Q: What surface does this minibinder cover on its target, the DUF1858 domain-containing protein from Niallia circulans?

A: A mostly helical patch, where methionines, an alanine and an isoleucine lie among positively charged lysines and arginines. The 82-residue binder meets it with helices 1 and 3. All structures and binding effects here are computed predictions, not measurements.

Q: The target sequence is: MENYYQQKRCYRLAKVLDLNLTILELTTTYPELVSVLKDLGFEKITDPRMMQTAGRIMTIPKGCRMRKISMNTVKQTCIDHGFTIIEERRDTYE

The starting binder is: SAFAEFLQNLYEELKESIKEARVAIENSRVSPELKKVFADLEAEFKGFEQAGGLTLGEQDRRLRKIFAMTLNVLKMHAAEMQ

Predicted starting complex, target first:
Amino acid sequence: MENYYQQKRCYRLAKVLDLNLTILELTTTYPELVSVLKDLGFEKITDPRMMQTAGRIMTIPKGCRMRKISMNTVKQTCIDHGFTIIEERRDTYE
Amino acid sequence: SAFAEFLQNLYEELKESIKEARVAIENSRVSPELKKVFADLEAEFKGFEQAGGLTLGEQDRRLRKIFAMTLNVLKMHAAEMQ
């Protein structure tokens, strides 16, 4: 059954944390991320005014850099909540 | 106040976003149009930082203008990099 790995990937991609999307986009798609990210140190995420402004330009990696939050901890926590991670796109690989 | 704290947080987020945009634009070949729009954004932001005695309402209005300009710069840059 050559589809086993493809089916397994489809199930794992049902909840996708695309790190290239803004925080507003991600939390709109997955409302459960609001509490998860708040507990990880994104305290402003519960302020609707911040979400409608900064949340429209901020990404999780950018926010981690600004707040000195471990990106690895955020990724692992989201994986534990059932998310598959799509990494930040880069112009170069080196 | 909560509103003053929101405005301070918005300011700090915009400051960092503009700093990152400047690096990205300096490291890219971008149109003269984008360079002009970014220069206008930087001038508006610097003018806000140098202003004294702004009420919270004035800060809100100017920071929301700066937010809109920042969003436009980011969208223009992304479109030019395709």
């Amino acid at each position: 059954m050559e589809n086993y790995y493809q089916q397994k990937r489809c199930y794992r991609l049902a909840k996708v944390l695309d790190l290239n999307l803004t925080i507003l986009e991600l939390t709109t798609t997955y409302p459960e991320l609001v509490s998860v990210l708040k507990d990880l140190g994104f305290e402003k995420i519960t302020d609707p005014r911040m979400m409608q402004t900064a949340g429209r330009i901020m990404t999780i990696p950018k926010g981690c850099r600004m707040r000195k939050i471990s990106m690895n901890t955020v990724k692992q926590t989201c994986i534990d909540h059932g998310f598959t991670i799509i990494e930040e796109r880069r112009d170069t690989y080196e | 106040s909560a509103f003053a704290e929101f405005l301070q947080n918005l300011y700090e987020e915009l400051k960092e976003s503009i700093k990152e945009a400047r690096v990205a634009i300096e490291n890219s070949r971008v149109s003269p149009e984008l360079k002009k729009v970014f220069a206008d954004l930087e001038a508006e932001f610097k003018g806000f930082e140098q202003a004294g005695g702004l009420t919270l309402g004035e800060q809100d209005r100017r920071l929301r203008k700066i937010f809109a300009m920042t969003l436009n710069v980011l969208k223009m840059h992304a479109a030019e990099m395709q």

Each step is compared with the reference, the best design so far. Does the binder substitution E13V cost us anything in binding to the target?

A: No, it gains a great deal of predicted binding. On helix 1, E13 forms salt bridges with target K44 and R67 and rests against A54. Valine gives up both bridges, keeps A54 and adds target M58. Elsewhere, binder E5 pairs with target K44, and binder L71 reaches target R56. The site probably suits a nonpolar side chain better than a charge, which is costly to shield from water. E13V is carried forward.

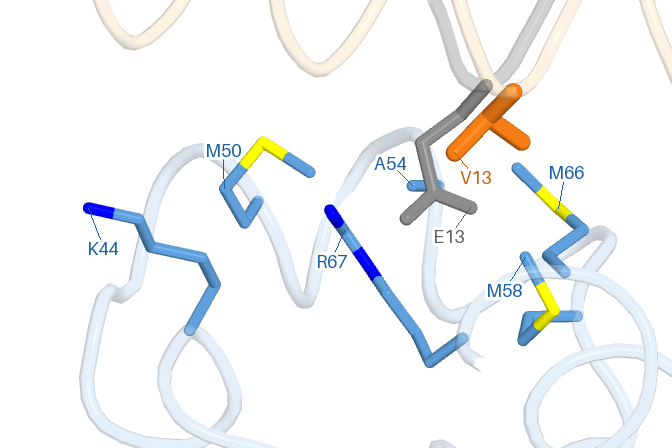
E13V, with the old side chain gray, the new one orange, and target residues including K44, A54, M58 and R67 blue. The close-ups each come from a single predicted structure, whose polar contacts are dashed; the discussion ignores those that don't recur across predictions.

Q: What does S17L do to the strength of the complex?

A: It is predicted to weaken it. S17, on helix 1, hydrogen-bonds to target K62. Leucine touches target I57 instead, and other contacts disappear, including binder V13 with target M58 and binder E20 with target K62. A small polar side chain seems to fit better here, and S17 stays.

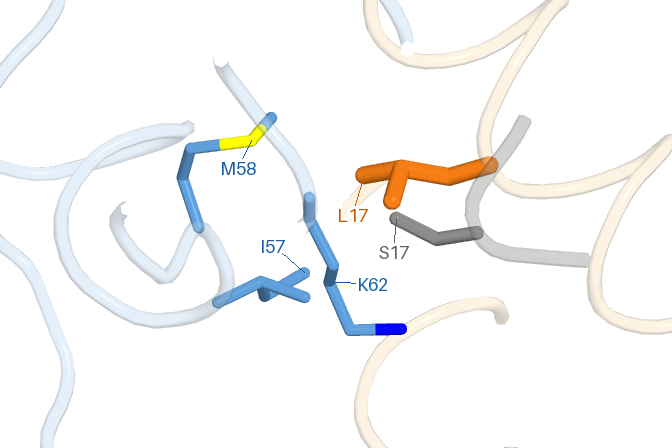
S17L beside target I57, M58 and K62.

Q: Is the effect of F6L on affinity positive, negative, or null?

A: Strongly negative in the prediction, so F6 stays. Both side chains lie against target R49 and M50 from helix 1, so the contacts alone don't explain the drop. Perhaps the flat ring covers those long side chains more fully than leucine can.

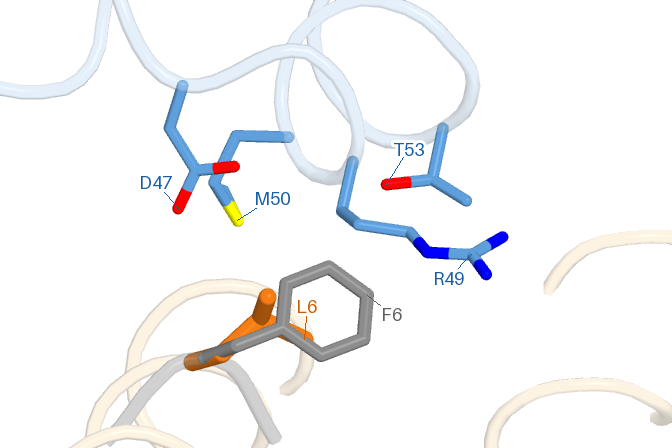
F6L with target D47, R49, M50 and T53.

Q: Does the N9D variant retain less affinity for the target than the reference?

A: No, its expected affinity is about the same. Aspartate keeps this helix 1 position against target M50 and adds a salt bridge to K44, while binder F67 and L71 lose contact with target I57 and R56, respectively. The changes may cancel, and N9 remains.

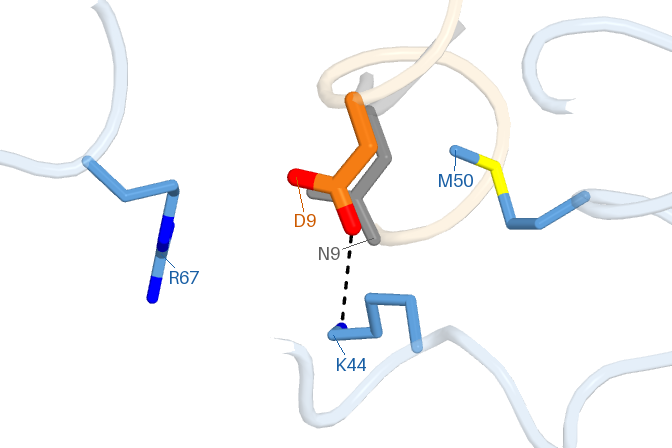
N9D near target K44, M50 and R67.

Q: Does F3Q make this a weaker binder of the target?

A: No, modelled binding is essentially unchanged. Near the start of helix 1, either residue only grazes target R49, so the ring probably contributes little. The substitution is not kept.

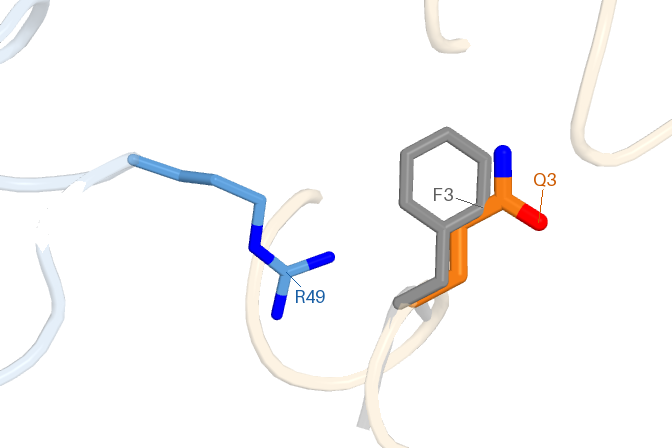
F3Q and target R49.

Q: Is the A24I variant a stronger or weaker binder than the reference?

A: Neither, it is predicted to be about on par. A24, on helix 1, brushes target Y93, while isoleucine finds no lasting partner for its extra nonpolar surface. A24 stays.

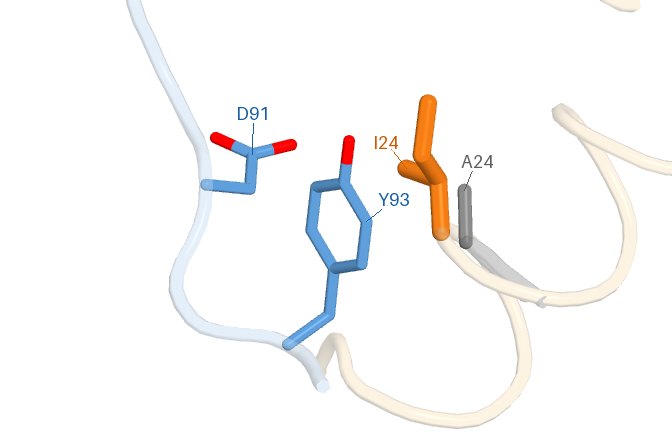
A24I with target D91 and Y93.

Q: Does V23I cost us anything in binding?

A: No cost; predicted binding holds. Neither side chain at this helix 1 position steadily touches the target. Elsewhere, binder V13 reaches target I57 and binder K75 nears the like-charged target R56, with no evident net effect. The reference stands.

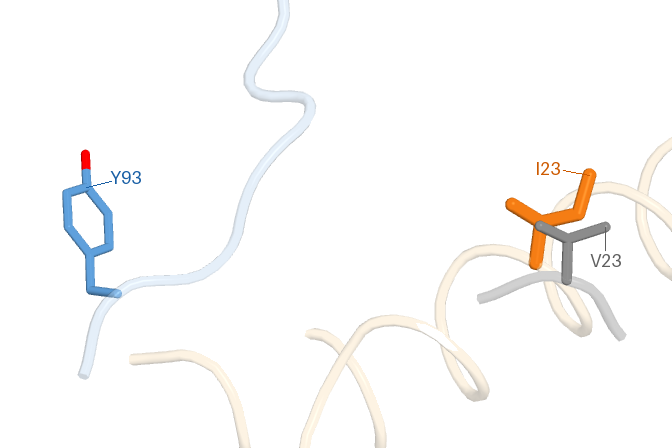
V23I and target Y93.

Q: What does V23R do to the strength of the complex?

A: Nothing notable in the model. Arginine brings length and positive charge but, like valine, makes no steady target contact. The position appears to lie outside the interface, and V23 stays.

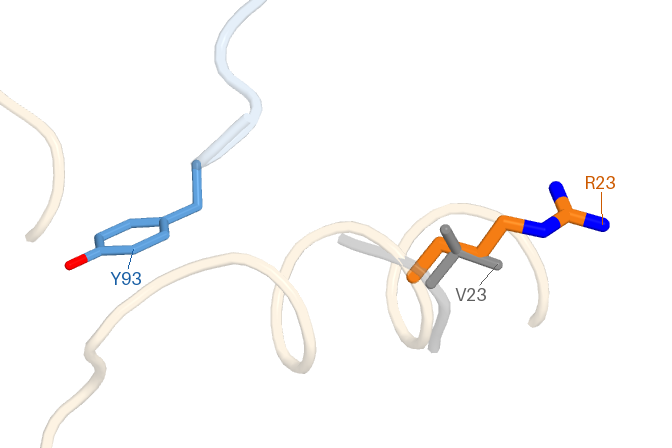
V23R shown with target Y93.

Q: Is the effect of A24L on affinity positive, negative, or null?

A: Null, as computed. Alanine's glancing contact with target Y93 goes, and leucine establishes nothing steady in its place. As with isoleucine, the added bulk is not carried forward.

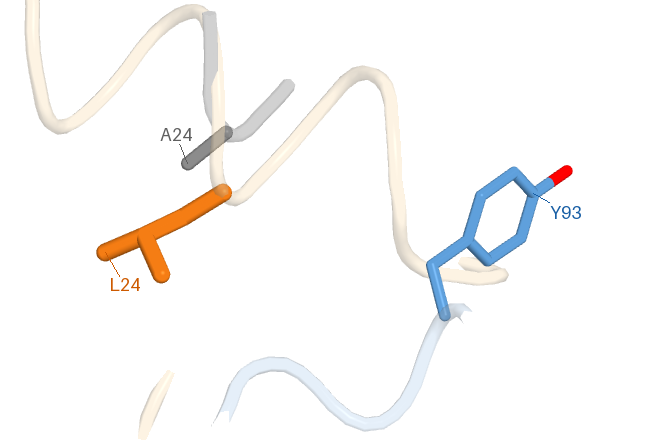
A24L and target Y93.

Q: Does the E16F variant retain less affinity than the reference?

A: No, it is predicted to hold more. E16, on helix 1, lies against target M66 alone, whereas phenylalanine spans K62, R65 and M66. Binder V13 also gains target M66, though binder E20 loses target K62. Lysine and arginine have long hydrocarbon stems beneath their charges, which plausibly join the methionine in seating the ring. The reference becomes E13V+E16F.

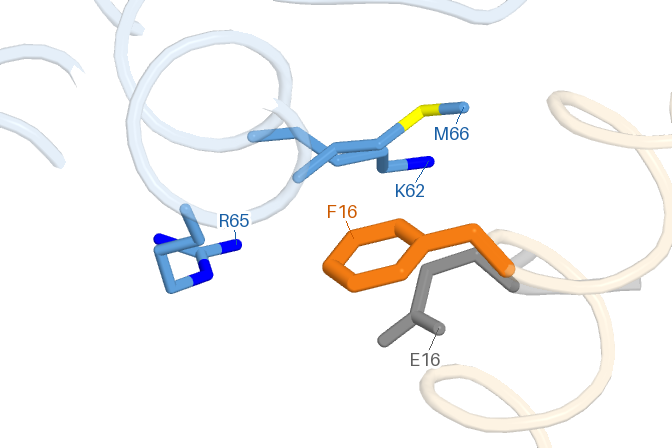
E16F beside target K62, R65 and M66.

Q: Does F67L make this a weaker binder?

A: No, expected binding is about the same. F67, on helix 3, touches target T53, R56 and I57, and leucine keeps T53 and I57. Binder L10 also settles against target T53 and A54, possibly making up the difference. The reference keeps F67.

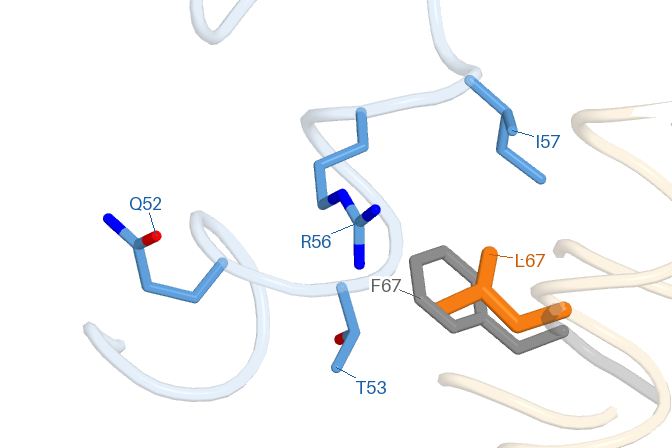
F67L with target Q52, T53, R56 and I57.

Q: Is the F3S variant stronger or weaker than the reference?

A: Neither, the prediction puts them level. Serine skims target R49 just as phenylalanine does, and a new backbone hydrogen bond from binder A2 to that arginine brings no clear benefit. F3 stays.

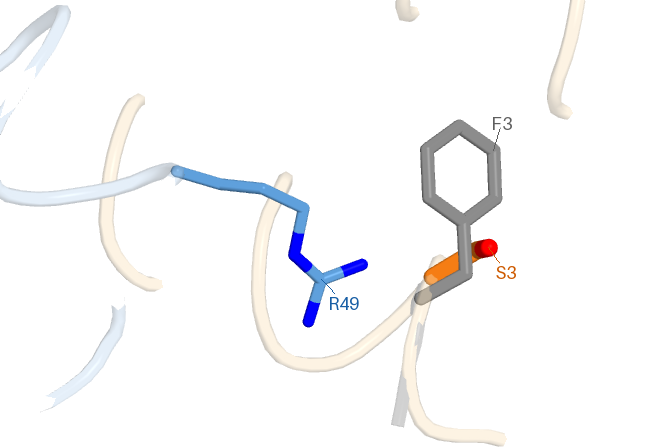
F3S shown with target R49.

Q: Does M81T cost us any binding?

A: No, computed binding holds. M81, at the end of helix 3, has no steady target contact, and threonine only just reaches target T92. That is probably too marginal to matter, and M81 remains.

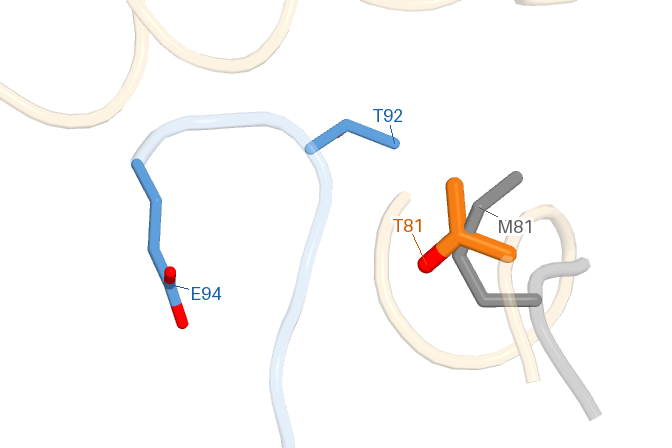
M81T with target T92 and E94.

Q: What does F16I do to the strength of the complex?

A: It weakens the modelled complex. Isoleucine keeps target K62 and M66 but loses R65. Binder E20 regains target K62, while binder N9 loses target K44. The branched side chain likely covers less of this target helix than the ring, so F16 stays.

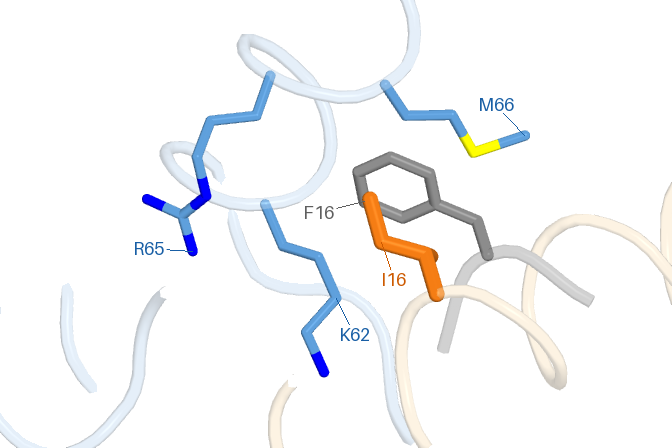
F16I near target K62, R65 and M66.

Q: Is the effect of T70L on affinity positive, negative, or null?

A: Null, by prediction. From helix 3, threonine and leucine both make only faint contact with target I57. A more hydrophobic side chain apparently gains nothing without closer packing, and T70 stays.

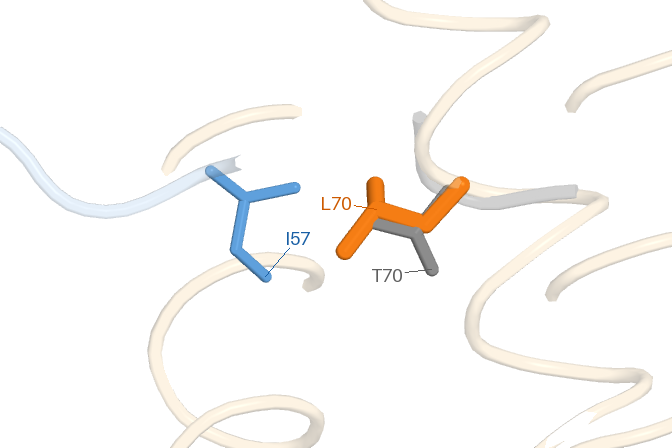
T70L and target I57.

Q: Does the F16V variant retain less affinity than the reference?

A: Yes, it is expected to retain less. Valine holds on to target M66 but reaches neither K62 nor R65. Together with F16I, this suggests that the position needs reach or a flat face, beyond simply being nonpolar. F16 is retained.

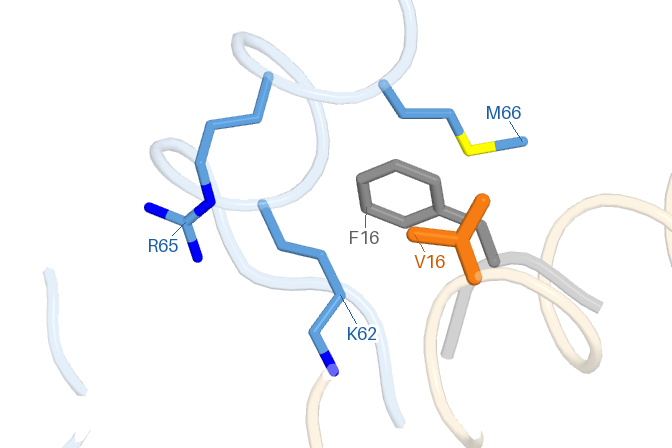
F16V with target K62, R65 and M66.

Q: Does F67A make this a weaker binder?

A: No, predicted binding is about unchanged. Alanine gives up the ring's contacts with target T53 and R56 and scarcely meets I57, which binder L74 also loses. However, binder L10 gains target T53 and A54, and binder R64 gains T53, so neighbors may compensate. The reference stands.

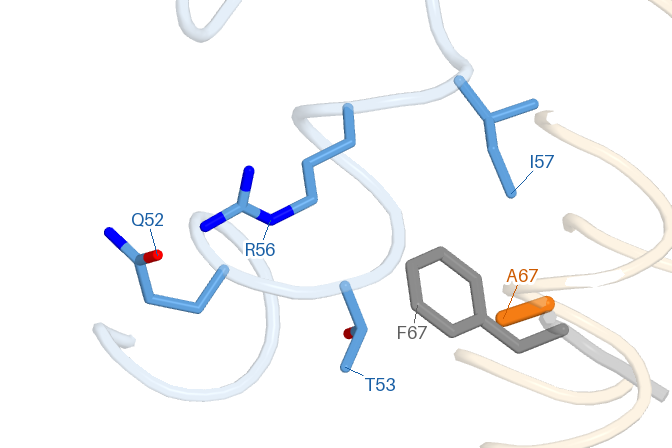
F67A with target Q52, T53, R56 and I57.

Q: Which design ranks best overall?

A: E13V+E16F, which is predicted to bind far better than the start and has a confidently modelled interface. Its sequence is: SAFAEFLQNLYEVLKFSIKEARVAIENSRVSPELKKVFADLEAEFKGFEQAGGLTLGEQDRRLRKIFAMTLNVLKMHAAEMQ

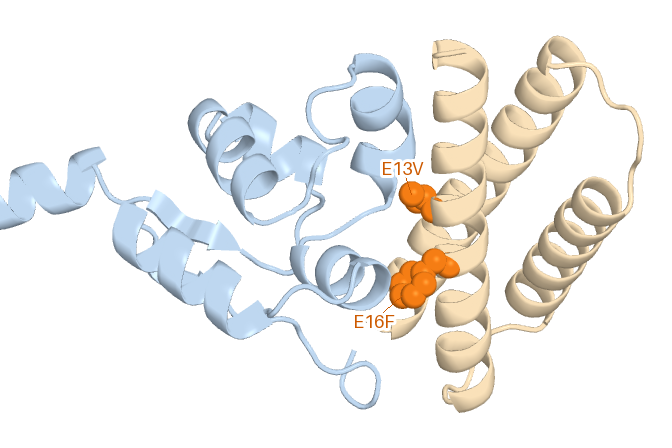
The whole final complex, with the target pale blue, the binder pale orange and the E13V+E16F side chains as orange spheres.

Q: What does this target want from a binder?

A: The predictions favor nonpolar packing from helix 1, despite the target's positive charges. That means phenylalanine at binder position 6 against target R49 and M50, valine at 13 against target A54, M58 and M66, and phenylalanine at 16 across target K62, R65 and M66. They also favor serine over leucine at binder position 17. Binder E20 forms a salt bridge with target R65, and binder L71 and L74 rest on target I57, though no substitution tests those three.

Binder position 67 tolerates smaller side chains despite its contacts, and the substitutions at 3, 9, 23, 24, 70 and 81 make little predicted difference. The choices to avoid, according to the predictions, are leucine at 6 or 17, isoleucine or valine in place of the ring at 16, and glutamate at 13 or 16, even with positive target residues close by.